Designing a minibinder for ribosomal protein L7ae

The binder covers a mostly helical surface of the 50S ribosomal protein L7ae from Monoglobus, where a stretch near the start of the chain meets one near the end. Phenylalanine and leucine side chains lie there among lysines and arginines. All structures here are predictions, and each effect on binding is computed from how a model judges the interface, with nothing measured.

Target sequence: MSDEKLLRFIGLAMKAGKLMLGDGRAVESIRAGKAKLVLISKDASDNTKKKYRNMCEYRNLKLLDIFSDRNEFGQCIGRDFAVVAAVEDDGFAKRIVELAERVDE

Starting binder, 91 residues: ENELMDIAFYLEDNVDDPEEVRRYRERAERRLEELREELERAREAGDEGREEEIEELERELERYQTFYILLQIFEEEARERRRRERRRRRR

The binder faces the target with its first and third helices. Each mutant is made from the best design so far, called the template, and compared with it. All edits are in the binder.

Problem. What happens when Leu70, in the third helix, is changed to Tyr?

Solution. Predicted binding is weaker. Leu70 rests against the target's Phe9, Leu12 and Phe92, whereas the mutant cannot be placed reliably. A rigid ring with a hydroxyl may fit this nonpolar patch poorly. The template stays.

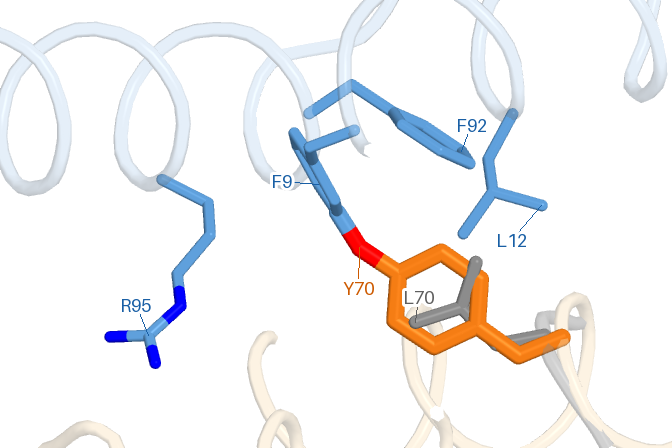
Leu70 to Tyr beside target Phe9, Leu12 and Phe92, with the old side chain gray, the new one orange and target residues blue. Throughout, dashed lines are the polar contacts of just the one model drawn; some don't hold up in repeat predictions, and the text doesn't count them.

Problem. How does Thr66 to Val, one turn earlier, fare?

Solution. The edit is computed to be strongly favorable. Thr66 touches the target's Phe92, and Val66 reaches its Phe9 and Gly91 too, although the binder's Phe9 loses touch with the target's Phe9. Valine has threonine's shape with a methyl for the hydroxyl, which probably suits these oily surroundings. This becomes the template.

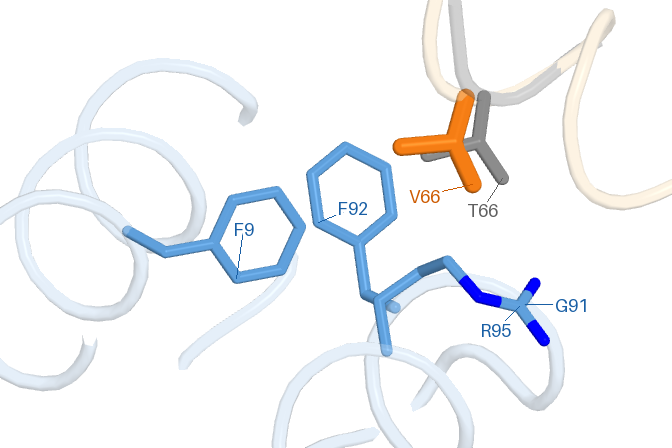
Thr66 to Val with target Phe9, Gly91, Phe92 and Arg95.

Problem. What does Asn2 to Leu do in the binder's opening loop?

Solution. It makes predicted binding stronger. Asn2 gives up a hydrogen bond to the target's Glu98, and Leu2 lies against Glu98 and Arg102. Charged side chains have nonpolar stems, and covering them may be worth more than an exposed hydrogen bond. Leu2 is kept.

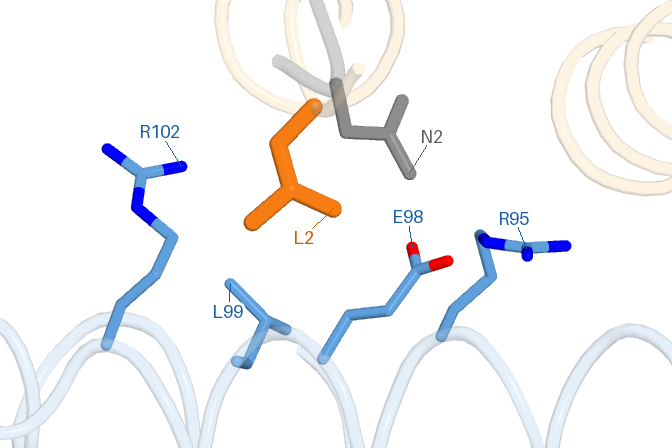
Asn2 to Leu with target Arg95, Glu98, Leu99 and Arg102.

Problem. What follows from Leu70 to Ala?

Solution. Predicted binding is about the same. Ala70 still touches the target's Leu12 but no longer Phe9 or Phe92. Elsewhere, the Phe9 rings of binder and target meet again, while binder Leu2 leaves target Glu98 and binder Met5 leaves target Arg95. Position 70 apparently tolerates a small nonpolar group. The template is unchanged.

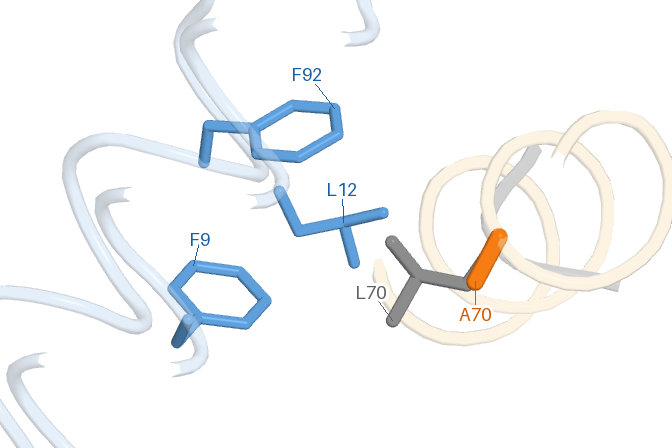
Leu70 to Ala with target Phe9, Leu12 and Phe92.

Problem. What is the joint effect of Leu2 to Glu, Glu12 to Gln, Arg63 to Gln and Ile73 to Val?

Solution. The set is computed to be roughly neutral. Glu2 forms a salt bridge with the target's Arg102, and Gln12 holds the target's Arg8 by a hydrogen bond instead of a salt bridge. Gln63 loses the salt bridge to target Glu98, while Val73 keeps isoleucine's contacts with target Lys15 and Ala16. Gains and losses may cancel, and none of these edits is adopted here.

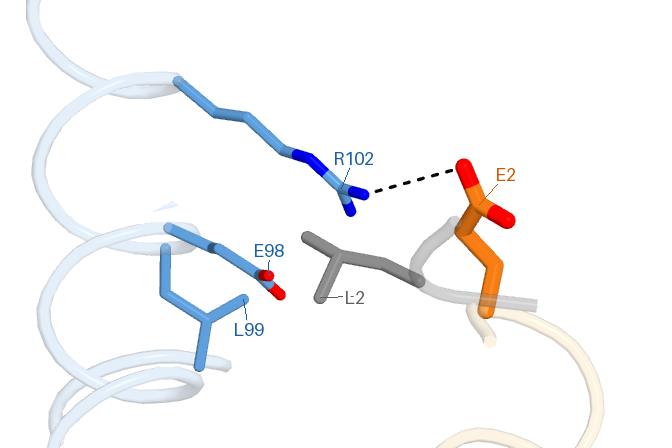
Leu2 to Glu with target Glu98, Leu99 and Arg102.

Problem. How about Ile73 to Gln, in the third helix?

Solution. Predicted binding is much weaker. Ile73 lies against the target's Lys15 and Ala16, but the mutant sits differently, with Gln73 on target Leu12. A polar amide seems a poor substitute for a compact hydrocarbon, and Ile73 stays.

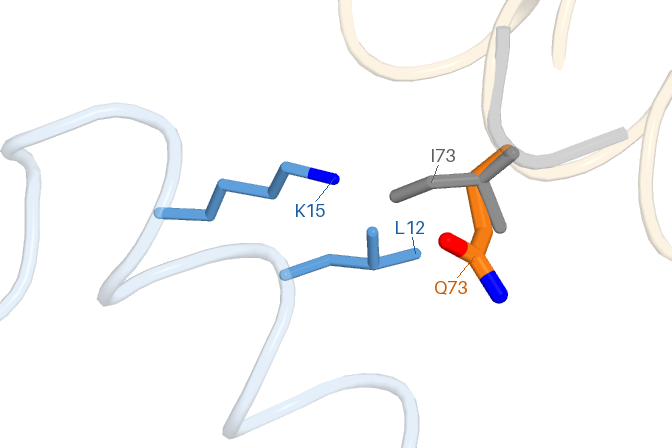
Ile73 to Gln with target Leu12 and Lys15, the two designs superimposed.

Problem. Where does Arg63 to Met, also in the third helix, lead?

Solution. It is computed to be unfavorable. Arg63 lies along the target's Arg95, despite their like charges, and forms a salt bridge with Glu98. Met63 only grazes Arg95, and the binder's Met5 loses that residue too. Glutamine also gave up the bridge in a neutral set of edits, so its loss may not be the whole explanation. Arg63 is retained.

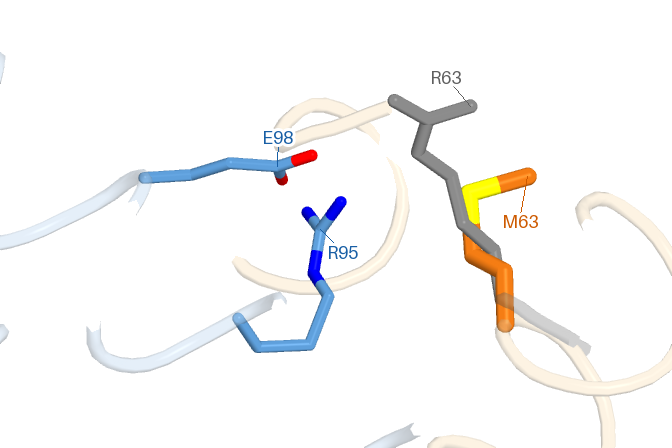
Arg63 to Met with target Arg95 and Glu98.

Problem. What comes of Ile73 to Phe?

Solution. Predicted binding is far weaker. The mutant has no dependable placement, so its contacts cannot be read. Being nonpolar is evidently not enough, and the ring may be too bulky beside the target's Lys15 and Ala16. The template stands.

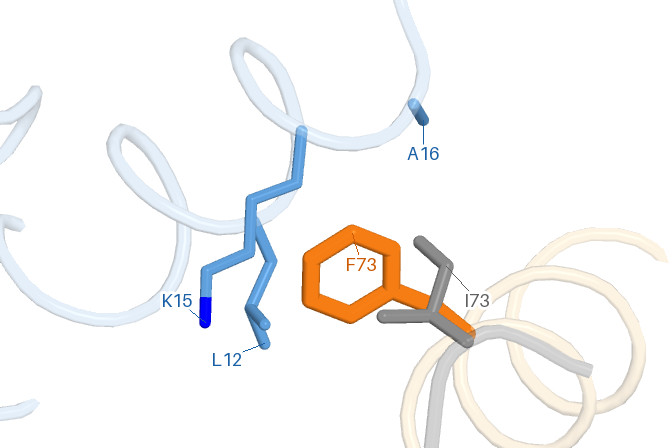
Ile73 to Phe with target Leu12, Lys15 and Ala16, the two designs superimposed.

Problem. How does the interface respond to Val66 to Glu?

Solution. This edit is computed to be strongly unfavorable. Glu66 gains a salt bridge with the target's Arg95 and still touches Gly91 and Phe92, but loses the target's Phe9. The bridge probably cannot repay the cost of drawing a carboxylate out of water and against a nonpolar patch. Val66 remains.

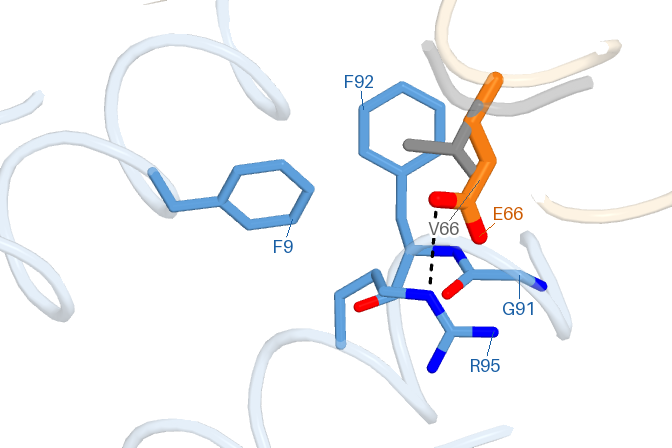
Val66 to Glu with target Phe9, Gly91, Phe92 and Arg95.

Problem. What about Ile69 to Phe, midway between positions 66 and 73?

Solution. Predicted binding becomes much weaker. Ile69 sits against the target's Phe92, whereas Phe69 meets Ala16 instead, and the binder's Ile73 loses target Lys15. The larger ring may not fit isoleucine's place and so disturbs its neighbor. The edit is dropped.

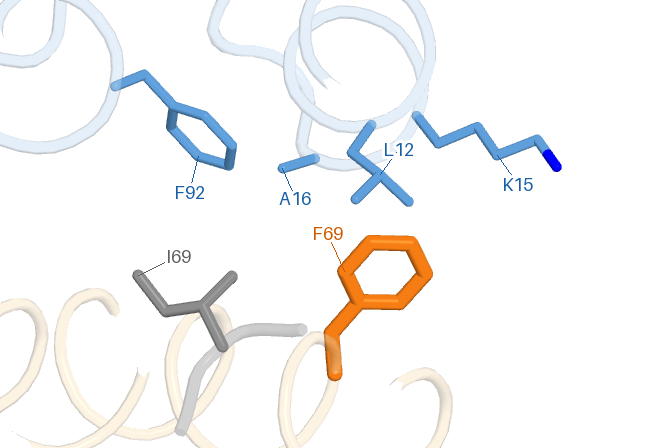
Ile69 to Phe with target Leu12, Lys15, Ala16 and Phe92.

Problem. What does Ile73 to Asp bring?

Solution. The computed effect is highly unfavorable. The binder shifts, and Asp73 trades the target's Lys15 and Ala16 for Leu12 and a salt bridge with Arg8. As with glutamine, a polar group here seems unable to hold the original arrangement. Ile73 is kept.

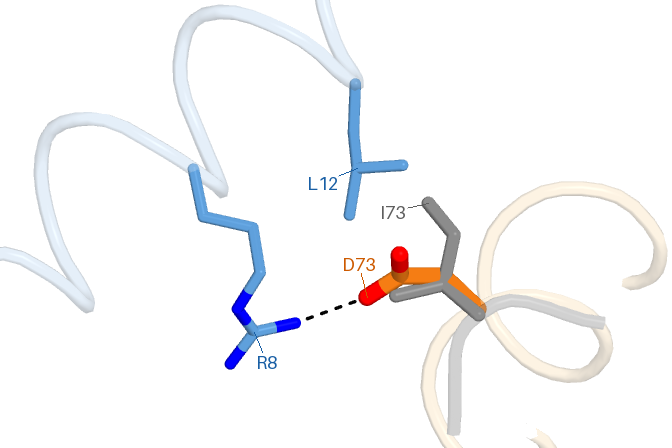
Ile73 to Asp with target Arg8 and Leu12, the two designs superimposed.

Problem. How does Leu70 to Lys compare with the template?

Solution. Its predicted binding is far weaker, and no trustworthy complex emerges. Lysine would bring a charge to the target's Phe9, Leu12 and Phe92, on a surface already rich in positive residues. Since alanine is tolerated, that charge is a likelier cause than the loss of leucine. Leu70 stays.

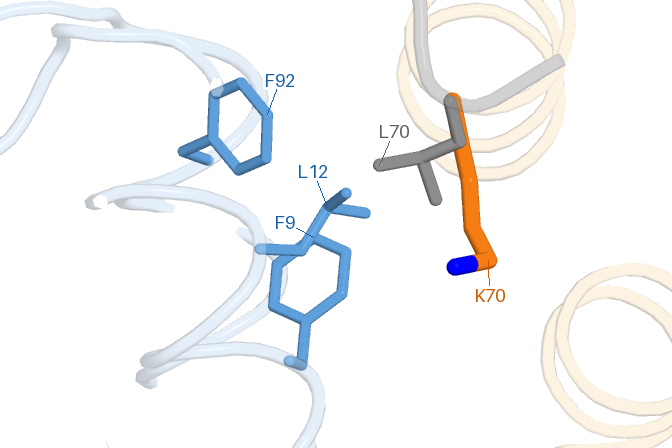
Leu70 to Lys with target Phe9, Leu12 and Phe92.

Problem. What happens with Phe9 to Leu in the first helix plus Glu77 to Gln in the third?

Solution. Together they are computed to be unfavorable. Leu9 keeps the contacts with the target's Lys5 and Arg8 and adds a backbone hydrogen bond to Arg8. Gln77 loses the salt bridge to target Lys15 and hardly reaches it. That loss is a plausible cause, but the edits cannot be separated, and neither is kept.

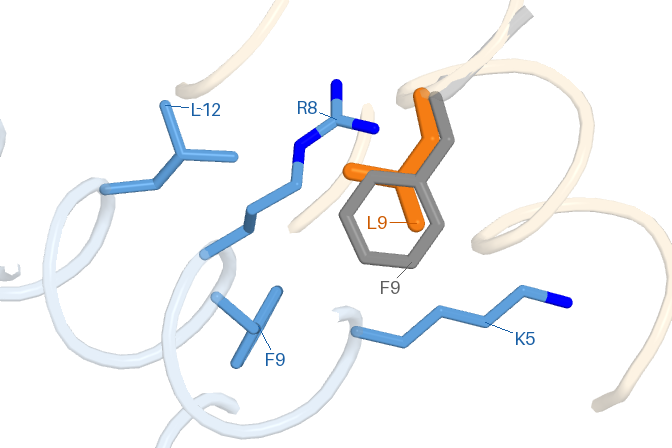
Phe9 to Leu with target Lys5, Arg8, Phe9 and Leu12.

Problem. And Glu12 to Val, in the first helix?

Solution. Predicted binding is much weaker. Val12 still touches the target's Arg8, but the salt bridge is gone and the binder sits differently. Glutamine kept a hydrogen bond here within a neutral set, which suggests that Arg8 needs a polar partner. Valine also favors helices less. The template keeps Glu12.

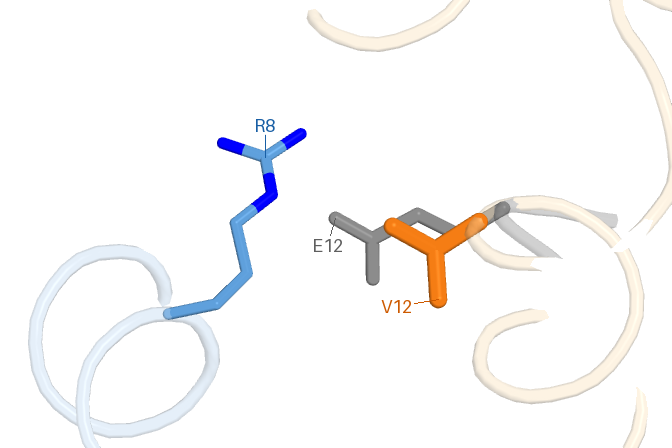
Glu12 to Val with target Arg8, the two designs superimposed.

Problem. What results from Glu1 to Ser, at the chain's tip, with Leu70 to Met?

Solution. Predicted binding is stronger. Ser1 only brushes the target's Arg95 and Glu98, while Met70 keeps target Phe9 and Leu12 but not Phe92. The binder's Met5, Phe9 and Ile73 gain contacts with target Lys5, Phe9 and Leu12, respectively. Flexible methionine may let the helices settle, or removing an acid near Glu98 may help. Neither is tested alone, and both enter the template.

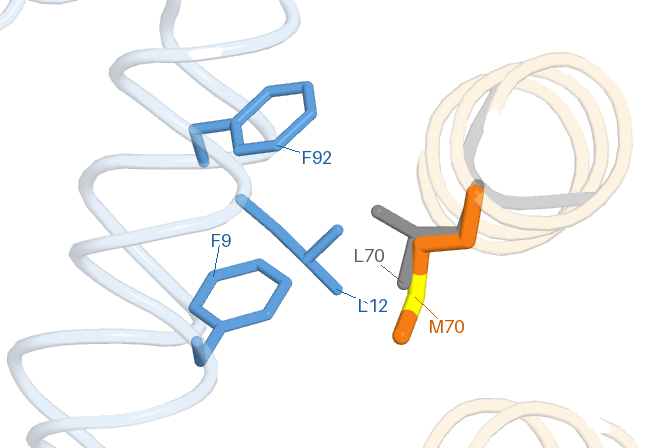
Leu70 to Met with target Phe9, Leu12 and Phe92.

Problem. How do Leu11 to Ile, Arg59 to Glu, Glu62 to Gln and Ile73 to Val act together?

Solution. They are computed to be favorable. Glu59 forms a salt bridge with the target's Lys94, where Arg59 had no lasting contact. Gln62 gives up bridges to target Lys94 and Arg95 and keeps Gly91, but no longer holds a negative charge near Asp90. Val73 retains target Lys15 and Ala16 while leaving Leu12, and position 11 makes no regular contact in either form. Moving the acid away from Asp90 may help, though no edit can be credited alone. All are carried forward.

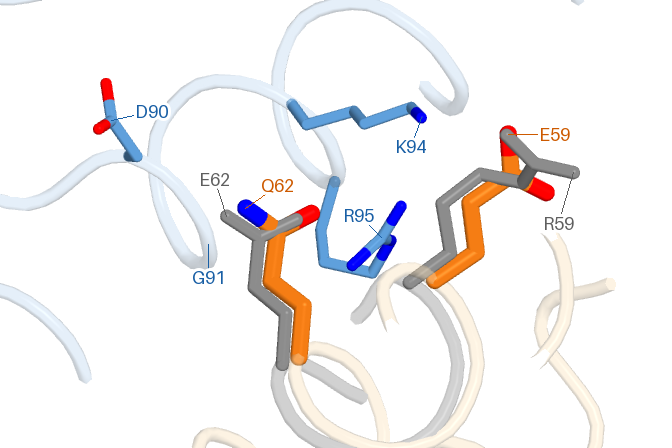
Glu62 to Gln and Arg59 to Glu with target Asp90, Gly91, Lys94 and Arg95.

This mutant is the best overall, with a confidently modelled interface and far stronger predicted binding than the start. It carries Ser1, Leu2, Ile11, Glu59, Gln62, Val66, Met70 and Val73.

Final binder: SLELMDIAFYIEDNVDDPEEVRRYRERAERRLEELREELERAREAGDEGREEEIEELEEELQRYQVFYIMLQVFEEEARERRRRERRRRRR

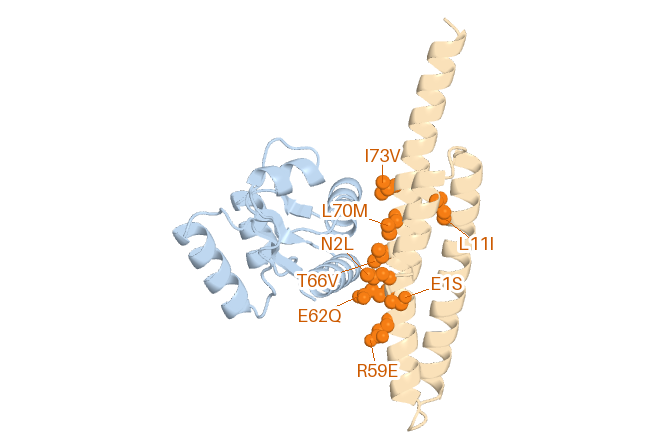
The whole final complex, target pale blue and binder pale orange, with side chains that differ from the start as orange spheres.

The predictions favor a nonpolar strip on the binder's third helix, covering the target's Phe9, Leu12, Ala16 and Phe92. That means valine at 66, isoleucine at 69, methionine or leucine at 70 (alanine is tolerated), and isoleucine or valine at 73, supported by Phe74. Toward the binder's other end, Leu2 and Met5 cover target Leu99, and Phe9 lies against target Arg8 and Phe9.

Around this core, the predictions favor polar, mostly acidic partners for the target's positive residues: binder Asp6 for Lys5, Glu12 and Asp13 for Arg8, Glu77 for Lys15, and Glu59 for Lys94. Of these, only position 12 is edited alone. The things to avoid are aromatic rings at 69, 70 or 73, polar or charged groups within the strip even when they gain a salt bridge, and nonpolar replacements like those tried at 12 and 63.